Scientist: The target is the 4Fe-4S cluster-binding subunit of a bacterial molybdopterin oxidoreductase: MKKELICISCPLGCHLTVDADNKTVTGNTCKRGEVYGLNEVINPVRVITSTVKIEGARLPVLPVKTNGAIPKSLNFEAIKVINDVICKAPIKVGDIIIKDILGTGVDVVASRSLN

The starting antibody Fv, numbered sequentially along each chain, is: VH: QVQLQQSGPELVRPGASVKISCKASGYTFTGQAINWVKQRPGQGLEWIGWIYRAGGVTKYNEKFKGKATLTVDKSSSTAFMQLSSLTSEDSAVYFCATRDSDGLDYWGQGTTVTVSS VL: DIVMTQAAFSNPVTLGTSASISCRSSKSLLEGDLDKFLYWYLQRPGQSPQLLIYRVSNRASGVPDRFSGSGSGTDFALRISRVEAEDVGVYYCGQDLEQTYTFGTGTKLELK

The two are predicted to dock like this:
Amino acid sequence: MKKELICISCPLGCHLTVDADNKTVTGNTCKRGEVYGLNEVINPVRVITSTVKIEGARLPVLPVKTNGAIPKSLNFEAIKVINDVICKAPIKVGDIIIKDILGTGVDVVASRSLN
Amino acid sequence: QVQLQQSGPELVRPGASVKISCKASGYTFTGQAINWVKQRPGQGLEWIGWIYRAGGVTKYNEKFKGKATLTVDKSSSTAFMQLSSLTSEDSAVYFCATRDSDGLDYWGQGTTVTVSS
Amino acid sequence: DIVMTQAAFSNPVTLGTSASISCRSSKSLLEGDLDKFLYWYLQRPGQSPQLLIYRVSNRASGVPDRFSGSGSGTDFALRISRVEAEDVGVYYCGQDLEQTYTFGTGTKLELK
């Protein structure tokens, strides 16, 4: 299977072709583009943004994000947990809402403060 | 403080099932997973799996797939583990444990399951 | 799975002296340039396990400063200075890399 993507590892923005079956990358001009291309196709990671429920605040939900990238394959399960969490006001931006989500070593933190 | 209170000892027959509980209190959030750990007499700790009370998402040690089933009741803040098709190898103390900050920093008192022929 | 290896017994120690307990993992626990996935637990006789050290070297709340952790990659150690009678028990290392937990086989601390 081959996929096309734009390398973001340097200002050149190389147009990469990644062959996931053979684990090869073409179109890169440096080794960083090769690593980026393989990781993006074979082991993609994403920062997740979502909301948790909140009690005792002006609004019923609190925006949150992961404070690092987690495997994309965990996105659905992570959101399922996040959206069913209940926290209590007050919350400050950066507060840890979920520690070590799904055992990834990454925390879910508040994206804004909410009283 | 977080407290994990487990159900009492169980004496069961081979081939039967048992369901033990772990009630959590003192949390500020519901976003933590409950882990289950087995310890046979005179032996070490063996991780069974975890379950999030939020969303009910689970992860199992492959060794325990088909043996253990993890569930939650969010209204009572209680996690459950059902052990099926019991054999003498299932006789052990079973702990629930959770992570509030880092590592498994809170542990239940343990539930002894004895499978007698 | 990642296998965590410990000796079954420490060298016996005298009260007030130091002890060291080793743990080796079958796979590096280093992710990027950070060691985040190694923990130490103590189980005293008849009790539940207690977290002592998280992320290799950080003491858990309420743990005396005579406990210290060190190591990186695959080789880790727990040091106990000024051993007290309450330190008797079984020490387990544990890891949670790759969303699963495994524990070491346990090292029993013995007094002379």

Colleague: All structures and binding outcomes here are computed predictions, not laboratory measurements.

Scientist: The first candidate has heavy-chain p.Phe29Met, p.Trp50Gln, p.Gly55Pro and p.Ser101Ile. Phe29 rests on target Cys87 and Trp50 on target Leu102; Gly55's backbone hydrogen-bonds to target Asp84, and Ser101 grazes target Lys99. Does predicted binding improve or worsen?

Colleague: It worsens greatly, with no reliable pose. Proline lacks the backbone NH that probably bonds to target Asp84, but any of these swaps could contribute. The starting design remains our reference.

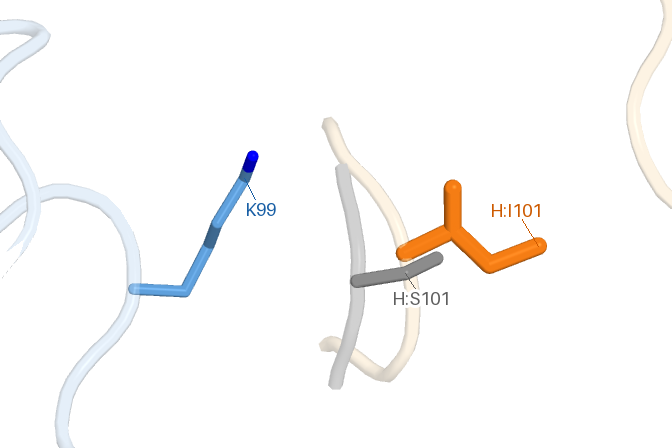
Heavy-chain p.Ser101Ile is overlaid on the reference pose near target Lys99, with the old side chain gray, the new orange and the target blue. Dashes in these pictures mark polar contacts in a single prediction; the text goes by what most predictions agree on, which may be fewer bonds.

Scientist: Is heavy-chain p.Ser101Asn, at that glancing contact with target Lys99, a predicted improvement or a liability?

Colleague: Neither; it looks neutral. Asparagine also just brushes the lysine, so serine stays.

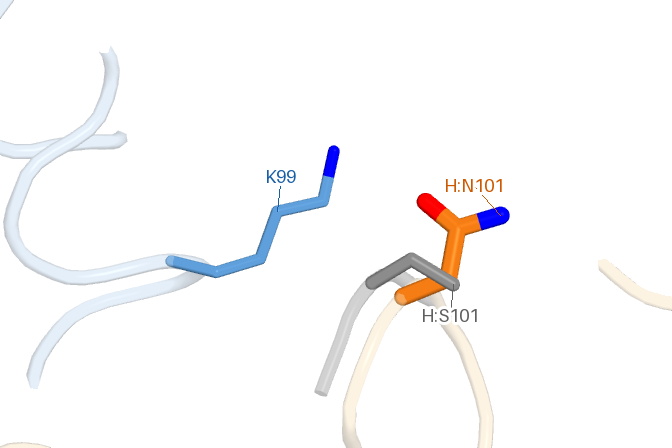
Heavy-chain p.Ser101Asn is shown beside target Lys99.

Scientist: Next are heavy-chain p.Ala54Leu and p.Gly55Tyr. Ala54 nestles against target Val81, Asp84 and Val85, and Gly55 bonds to that aspartate. True or false: candidate and reference should bind about equally?

Colleague: False; predicted binding is far worse. No dependable pose emerges, perhaps because this close-fitting turn cannot accommodate the bulk.

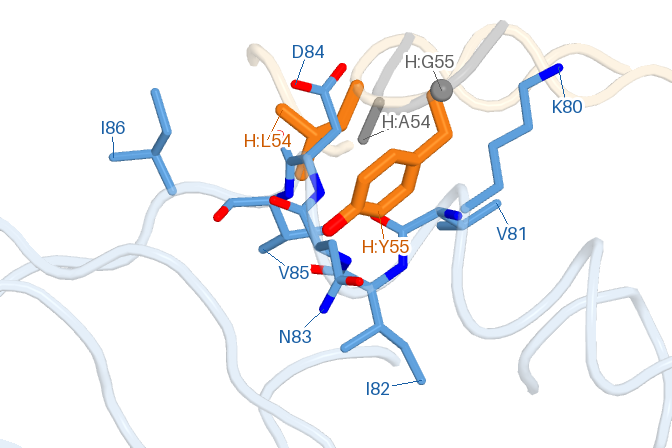
Heavy-chain p.Ala54Leu and p.Gly55Tyr are overlaid on the reference pose beside target Lys80 through Ile86.

Scientist: Does heavy-chain p.Ala54Arg alone, against the same patch, sacrifice modelled binding strength?

Colleague: Yes, it does, and the placement is uncertain. A long, charged side chain probably fits poorly by the target's valines, even with target Asp84 nearby.

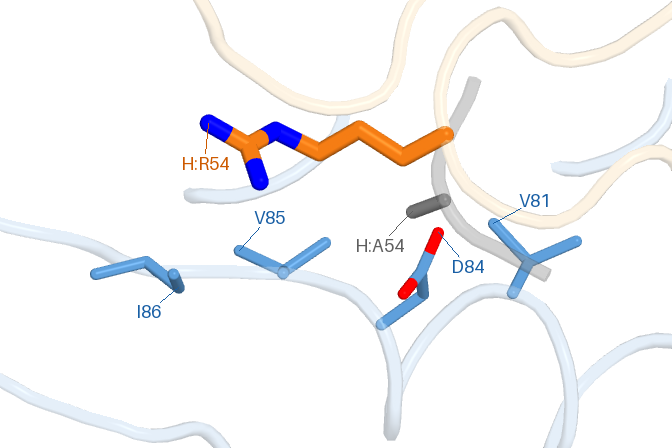
Heavy-chain p.Ala54Arg appears with target Val81, Asp84 and Val85.

Scientist: Take heavy-chain p.Gly31Leu with light-chain p.Phe37His. The glycine skims target Val85 and Ile98, the phenylalanine target Gly105. Is predicted binding better or worse?

Colleague: Worse, without a trustworthy pose. Leucine may crowd the target, though I cannot separate its effect from histidine's.

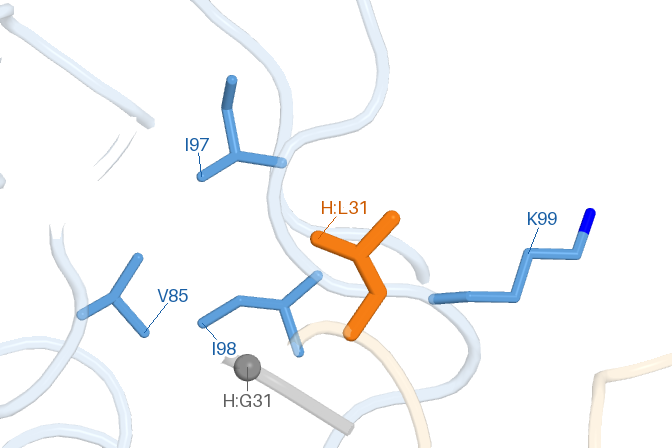
Heavy-chain p.Gly31Leu is shown near target Val85, Ile97 and Ile98.

Scientist: Now heavy-chain p.Thr30His, p.Gly31Lys and p.Gly55Asn join light-chain p.Asp96Tyr. Thr30 hydrogen-bonds to target Ile86's backbone, the glycines sit as before, and Asp96 lies near the like-charged target Asp100. An expected improvement, or a liability?

Colleague: A severe liability in the prediction, with no clear pose. Any relief of charge repulsion may be outweighed by disturbing the heavy-chain loops.

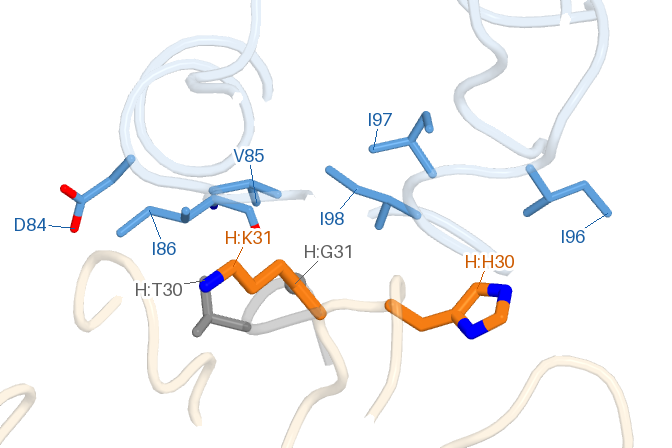
Heavy-chain p.Thr30His and p.Gly31Lys are overlaid on the reference pose near target Val85, Ile86 and Ile98.

Scientist: Heavy-chain p.Arg99His replaces an arginine that lies against target Asp100 and forms a salt bridge with it. I claim predicted binding stays about equal. True or false?

Colleague: False; it weakens, and the pose is unresolved. Histidine, shorter and mostly uncharged, probably cannot sustain the bridge.

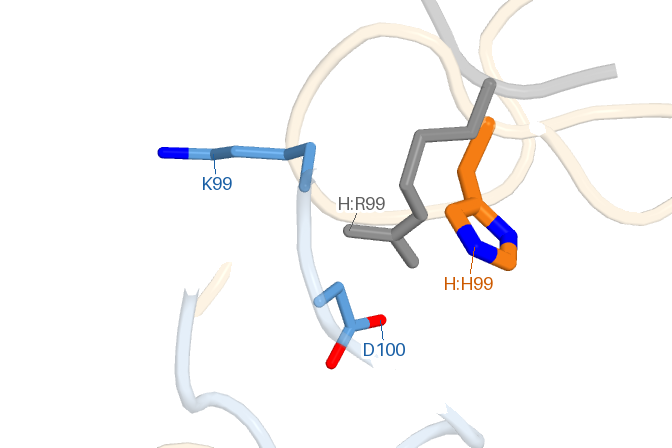
Heavy-chain p.Arg99His appears beside target Lys99 and Asp100.

Scientist: Consider heavy-chain p.Thr30Asn and p.Arg99Lys with light-chain p.Asn58Thr and p.Ala60Asp. The threonine bonds to target Ile86 and the arginine to target Asp100; neither light-chain residue makes consistent contact. Is predicted strength sacrificed?

Colleague: No, it improves, and all four swaps enter the reference. Heavy-chain Asn30 hydrogen-bonds to the backbones of target Asp84 and Ile86, and lysine keeps the salt bridge, although light-chain Gln99 loses its bond to target Leu102's backbone. Asparagine's added bond plausibly helps, but no swap is isolated.

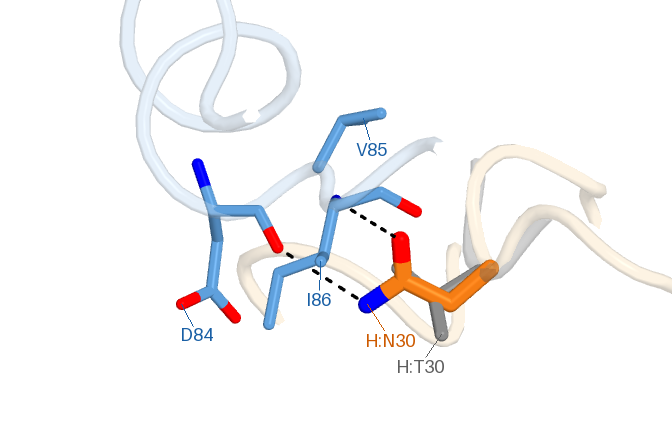
Heavy-chain p.Thr30Asn is shown with target Asp84, Val85 and Ile86.

Scientist: Heavy-chain p.Gly31Ser and p.Arg53Phe alter faint contacts: glycine's with target Val85 and Ile98, arginine's with target Asp84. Do they improve or worsen computed binding?

Colleague: They improve it, and both carry forward. Serine settles against target Val85 and Ile98 and hydrogen-bonds to target Ile97's backbone, while heavy-chain Ala54 gains packing against target Val81. Phenylalanine hardly reaches target Asp84, so the small, polar serine seems the likelier contributor, though that is unproven.

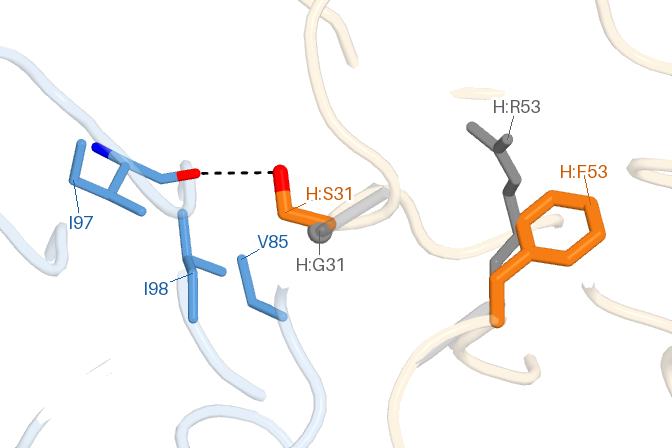
Heavy-chain p.Gly31Ser and p.Arg53Phe appear with target Val85, Ile97 and Ile98.

Scientist: Heavy-chain p.Phe29Ser removes a ring now resting on target Cys87, Ile91 and Ile97. Does that help predicted binding, or is it a liability?

Colleague: It helps, making this the reference. Serine only brushes target Ile86 and Cys87, so the contacts do not explain the gain.

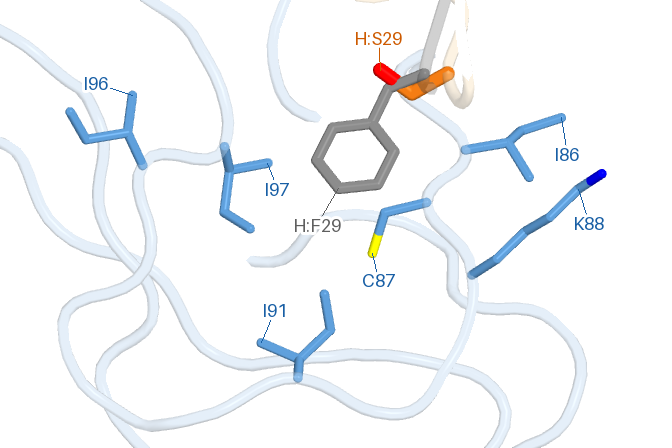
Heavy-chain p.Phe29Ser is shown near target Ile86, Cys87, Ile91 and Ile97.

Scientist: Heavy-chain p.Val57Leu lengthens a side chain seated against target Glu77, Lys80 and Val81. True or false: modelled binding is about the same?

Colleague: False; it is far worse. Leucine keeps target Glu77 and Val81 but loses Lys80, while heavy-chain Ser29 gains packing against target Cys87. Valine's compact shape may suit this target helix better.

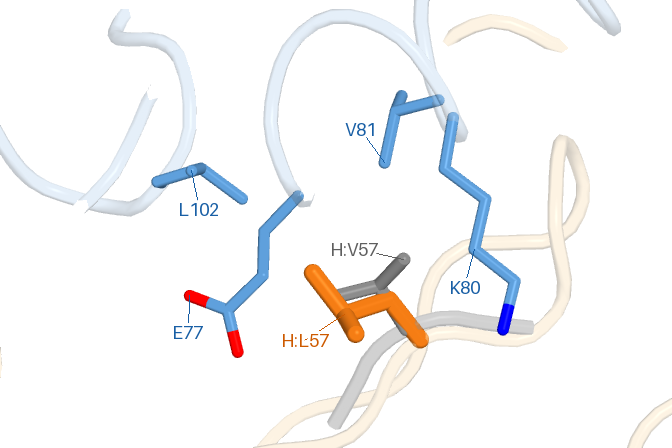
Heavy-chain p.Val57Leu appears with target Glu77, Lys80 and Val81.

Scientist: Now pair heavy-chain p.Ser101Asn with light-chain p.Gln99Asn. The serine grazes target Lys99, and the glutamine lies against target Gly103 and Thr104. Does this cost predicted strength?

Colleague: Yes. The heavy-chain contact stays faint, while light-chain Asn99 loses target Thr104. Since the heavy-chain swap looks neutral alone in the starting design, shortening the glutamine is the likelier cause.

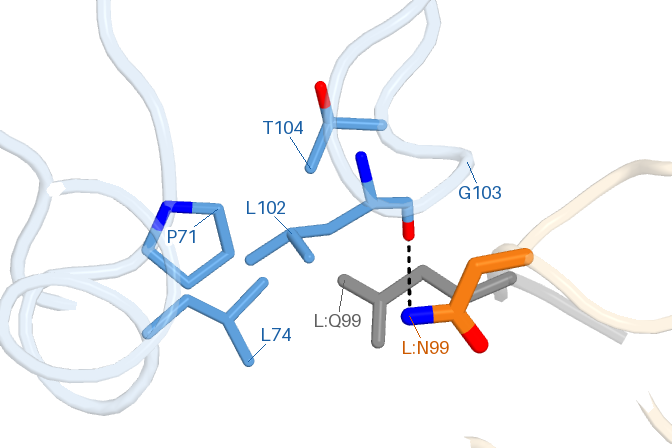
Light-chain p.Gln99Asn is shown near target Leu102, Gly103 and Thr104.

Scientist: Next come heavy-chain p.Tyr52Phe, p.Gly55Asp and p.Thr58Lys, plus light-chain p.Asp96Asn. Tyr52 presses against target Val81 and Leu102 and hydrogen-bonds to the backbones of target Asp100 and Leu102. Gly55 bonds to target Asp84, Thr58 skims target Glu77, and Asp96 neighbors target Asp100. Does expected binding improve or worsen?

Colleague: It worsens sharply, leaving no reliable pose. Losing tyrosine's hydroxyl and putting an acid beside target Asp84 are both plausible causes.

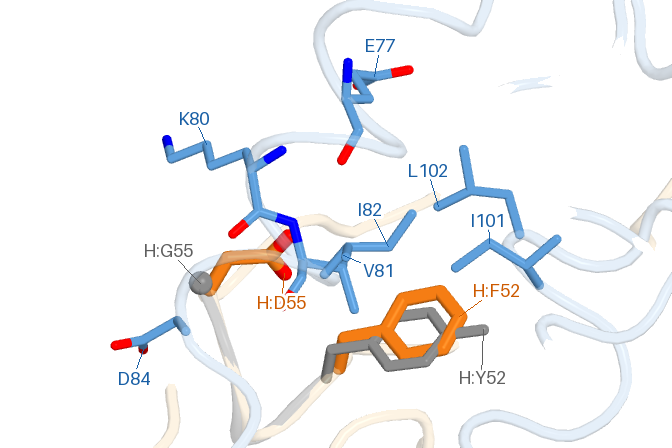
Heavy-chain p.Tyr52Phe and p.Gly55Asp are overlaid on the reference pose near target Val81, Asp84 and Leu102.

Scientist: What about heavy-chain p.Asn30Tyr, p.Val57Ile, p.Asp100Phe and p.Asp102Gln? Asn30 bonds to target Asp84 and Ile86 and touches Val85 between them, while Val57 sits on the target helix. Heavy-chain Asp100 grazes target Lys99, with which heavy-chain Asp102 forms a salt bridge. A predicted gain or a liability?

Colleague: A large liability. Tyrosine keeps the bond to target Ile86 and meets target Cys87, but loses asparagine's other contacts. Isoleucine trades target Glu77 for Leu102, phenylalanine stays peripheral, and glutamine loses the bridge.

Heavy-chain Ser31 and Tyr52 gain bonds to target Lys99's backbone, and heavy-chain Trp50 reaches target Gly103. However, heavy-chain Ser31 and Ala54 leave target Val85, and the serine's bond to target Ile97 disappears. The interface seems to shift, with no single swap clearly responsible.

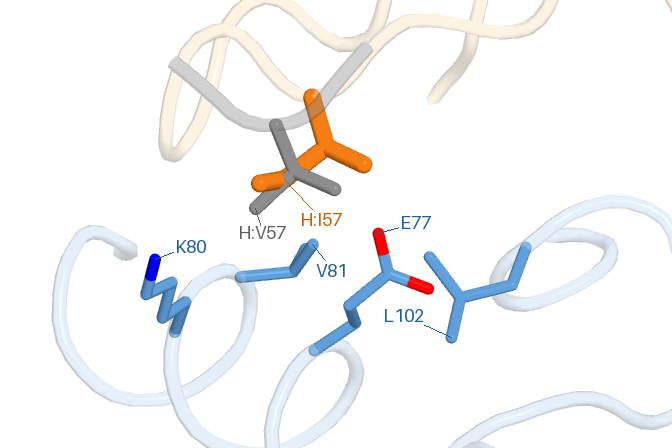
Heavy-chain p.Val57Ile appears with target Glu77, Lys80, Val81 and Leu102.

Scientist: Heavy-chain p.Ser101Asn returns alone on the current reference, where serine still skims target Lys99. True or false: the two are predicted to bind about equally?

Colleague: True. Asparagine remains marginal, and light-chain Gln99 picks up target Leu74 without evident benefit. The reference stands.

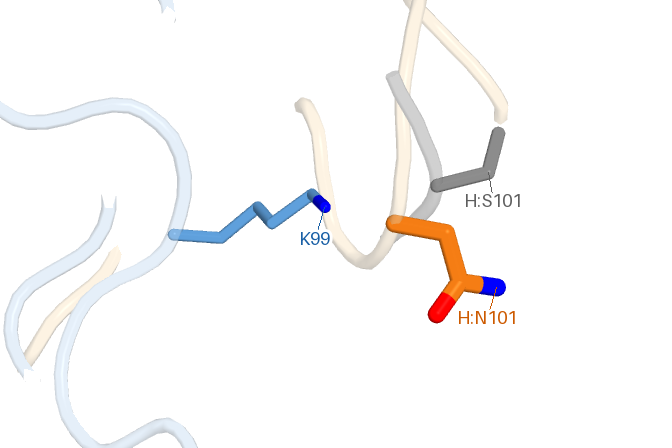
Heavy-chain p.Ser101Asn is drawn next to target Lys99.

Scientist: Take heavy-chain p.Ser31Thr, p.Ala54Val and p.Val57Leu with light-chain p.Arg55Ile. Ser31 engages target Val85, Ile97 and Ile98; Ala54 meets target Val81, Asp84 and Val85; Val57 rests on the target helix; and Arg55 lies near the like-charged target Lys99. Is computed strength sacrificed?

Colleague: Yes, heavily, and no convincing pose remains. The leucine swap is damaging alone, and enlarging the other snug residues may add crowding.

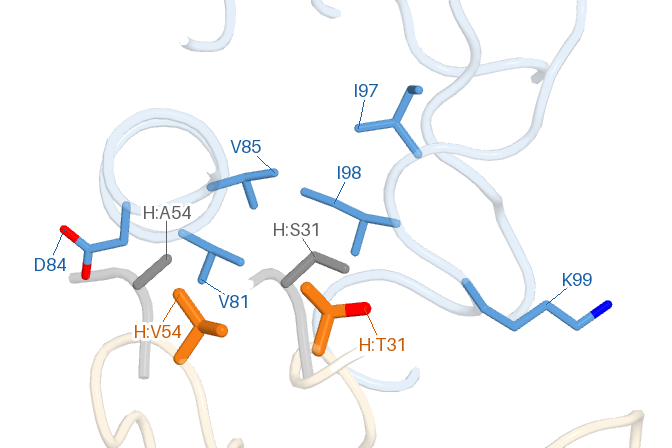
Heavy-chain p.Ser31Thr and p.Ala54Val appear with target Val81, Asp84, Val85 and Ile98.

Scientist: Light-chain p.Thr100Ile changes a residue with no consistent target contact. Does predicted binding improve or worsen?

Colleague: Neither; it looks neutral, probably because isoleucine makes no lasting contact either. Threonine stays.

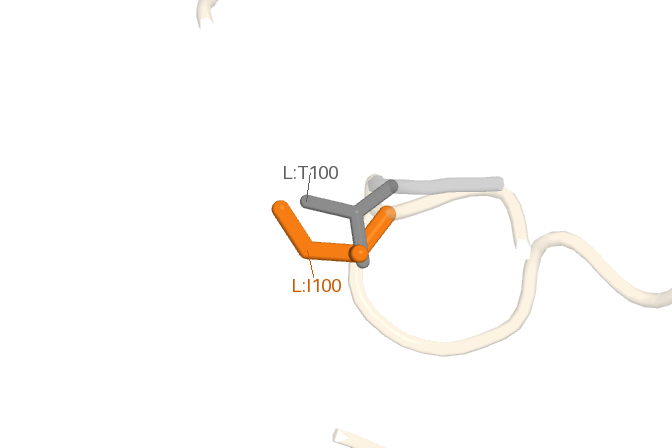
Light-chain p.Thr100Ile is shown with no target residue close enough to draw.

Scientist: Which design comes out best overall?

Colleague: The one with heavy-chain p.Phe29Ser, p.Thr30Asn, p.Gly31Ser, p.Arg53Phe and p.Arg99Lys, plus light-chain p.Asn58Thr and p.Ala60Asp. It is predicted to bind far better than the start, with moderate confidence in its interface: VH: QVQLQQSGPELVRPGASVKISCKASGYTSNSQAINWVKQRPGQGLEWIGWIYFAGGVTKYNEKFKGKATLTVDKSSSTAFMQLSSLTSEDSAVYFCATKDSDGLDYWGQGTTVTVSS VL: DIVMTQAAFSNPVTLGTSASISCRSSKSLLEGDLDKFLYWYLQRPGQSPQLLIYRVSTRDSGVPDRFSGSGSGTDFALRISRVEAEDVGVYYCGQDLEQTYTFGTGTKLELK

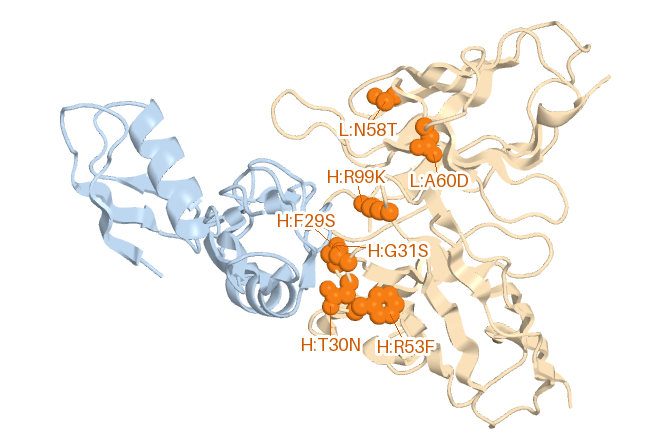
The whole complex shows the target in pale blue and the binder in pale orange, with side chains that differ from the start as orange spheres.

Scientist: So what does this target want from a binder?

Colleague: The predictions favor compact, polar residues in the first heavy-chain loop. Asn30 and Ser31 bond to the target backbone at Asp84, Ile86 and Ile97, and serine beats phenylalanine at heavy-chain position 29 for unclear reasons.

In the second heavy-chain loop, they favor keeping aromatic Trp50 and Tyr52 against target Leu102, and small Ala54, Gly55 and Val57 along the target helix. Charge pairing completes the heavy-chain interface: its Lys74, Lys99 and Asp102 meet target Asp84, Asp100 and Lys99, respectively. Light-chain position 99 seems to need glutamine's reach toward target Thr104.

Heavy-chain position 101 and light-chain position 100 show some tolerance. The predictions argue against giving up the salt bridges or adding bulk at heavy-chain positions 54 and 57. Large residues at heavy-chain positions 30, 31 and 55 also look risky, though that evidence comes only from combined swaps.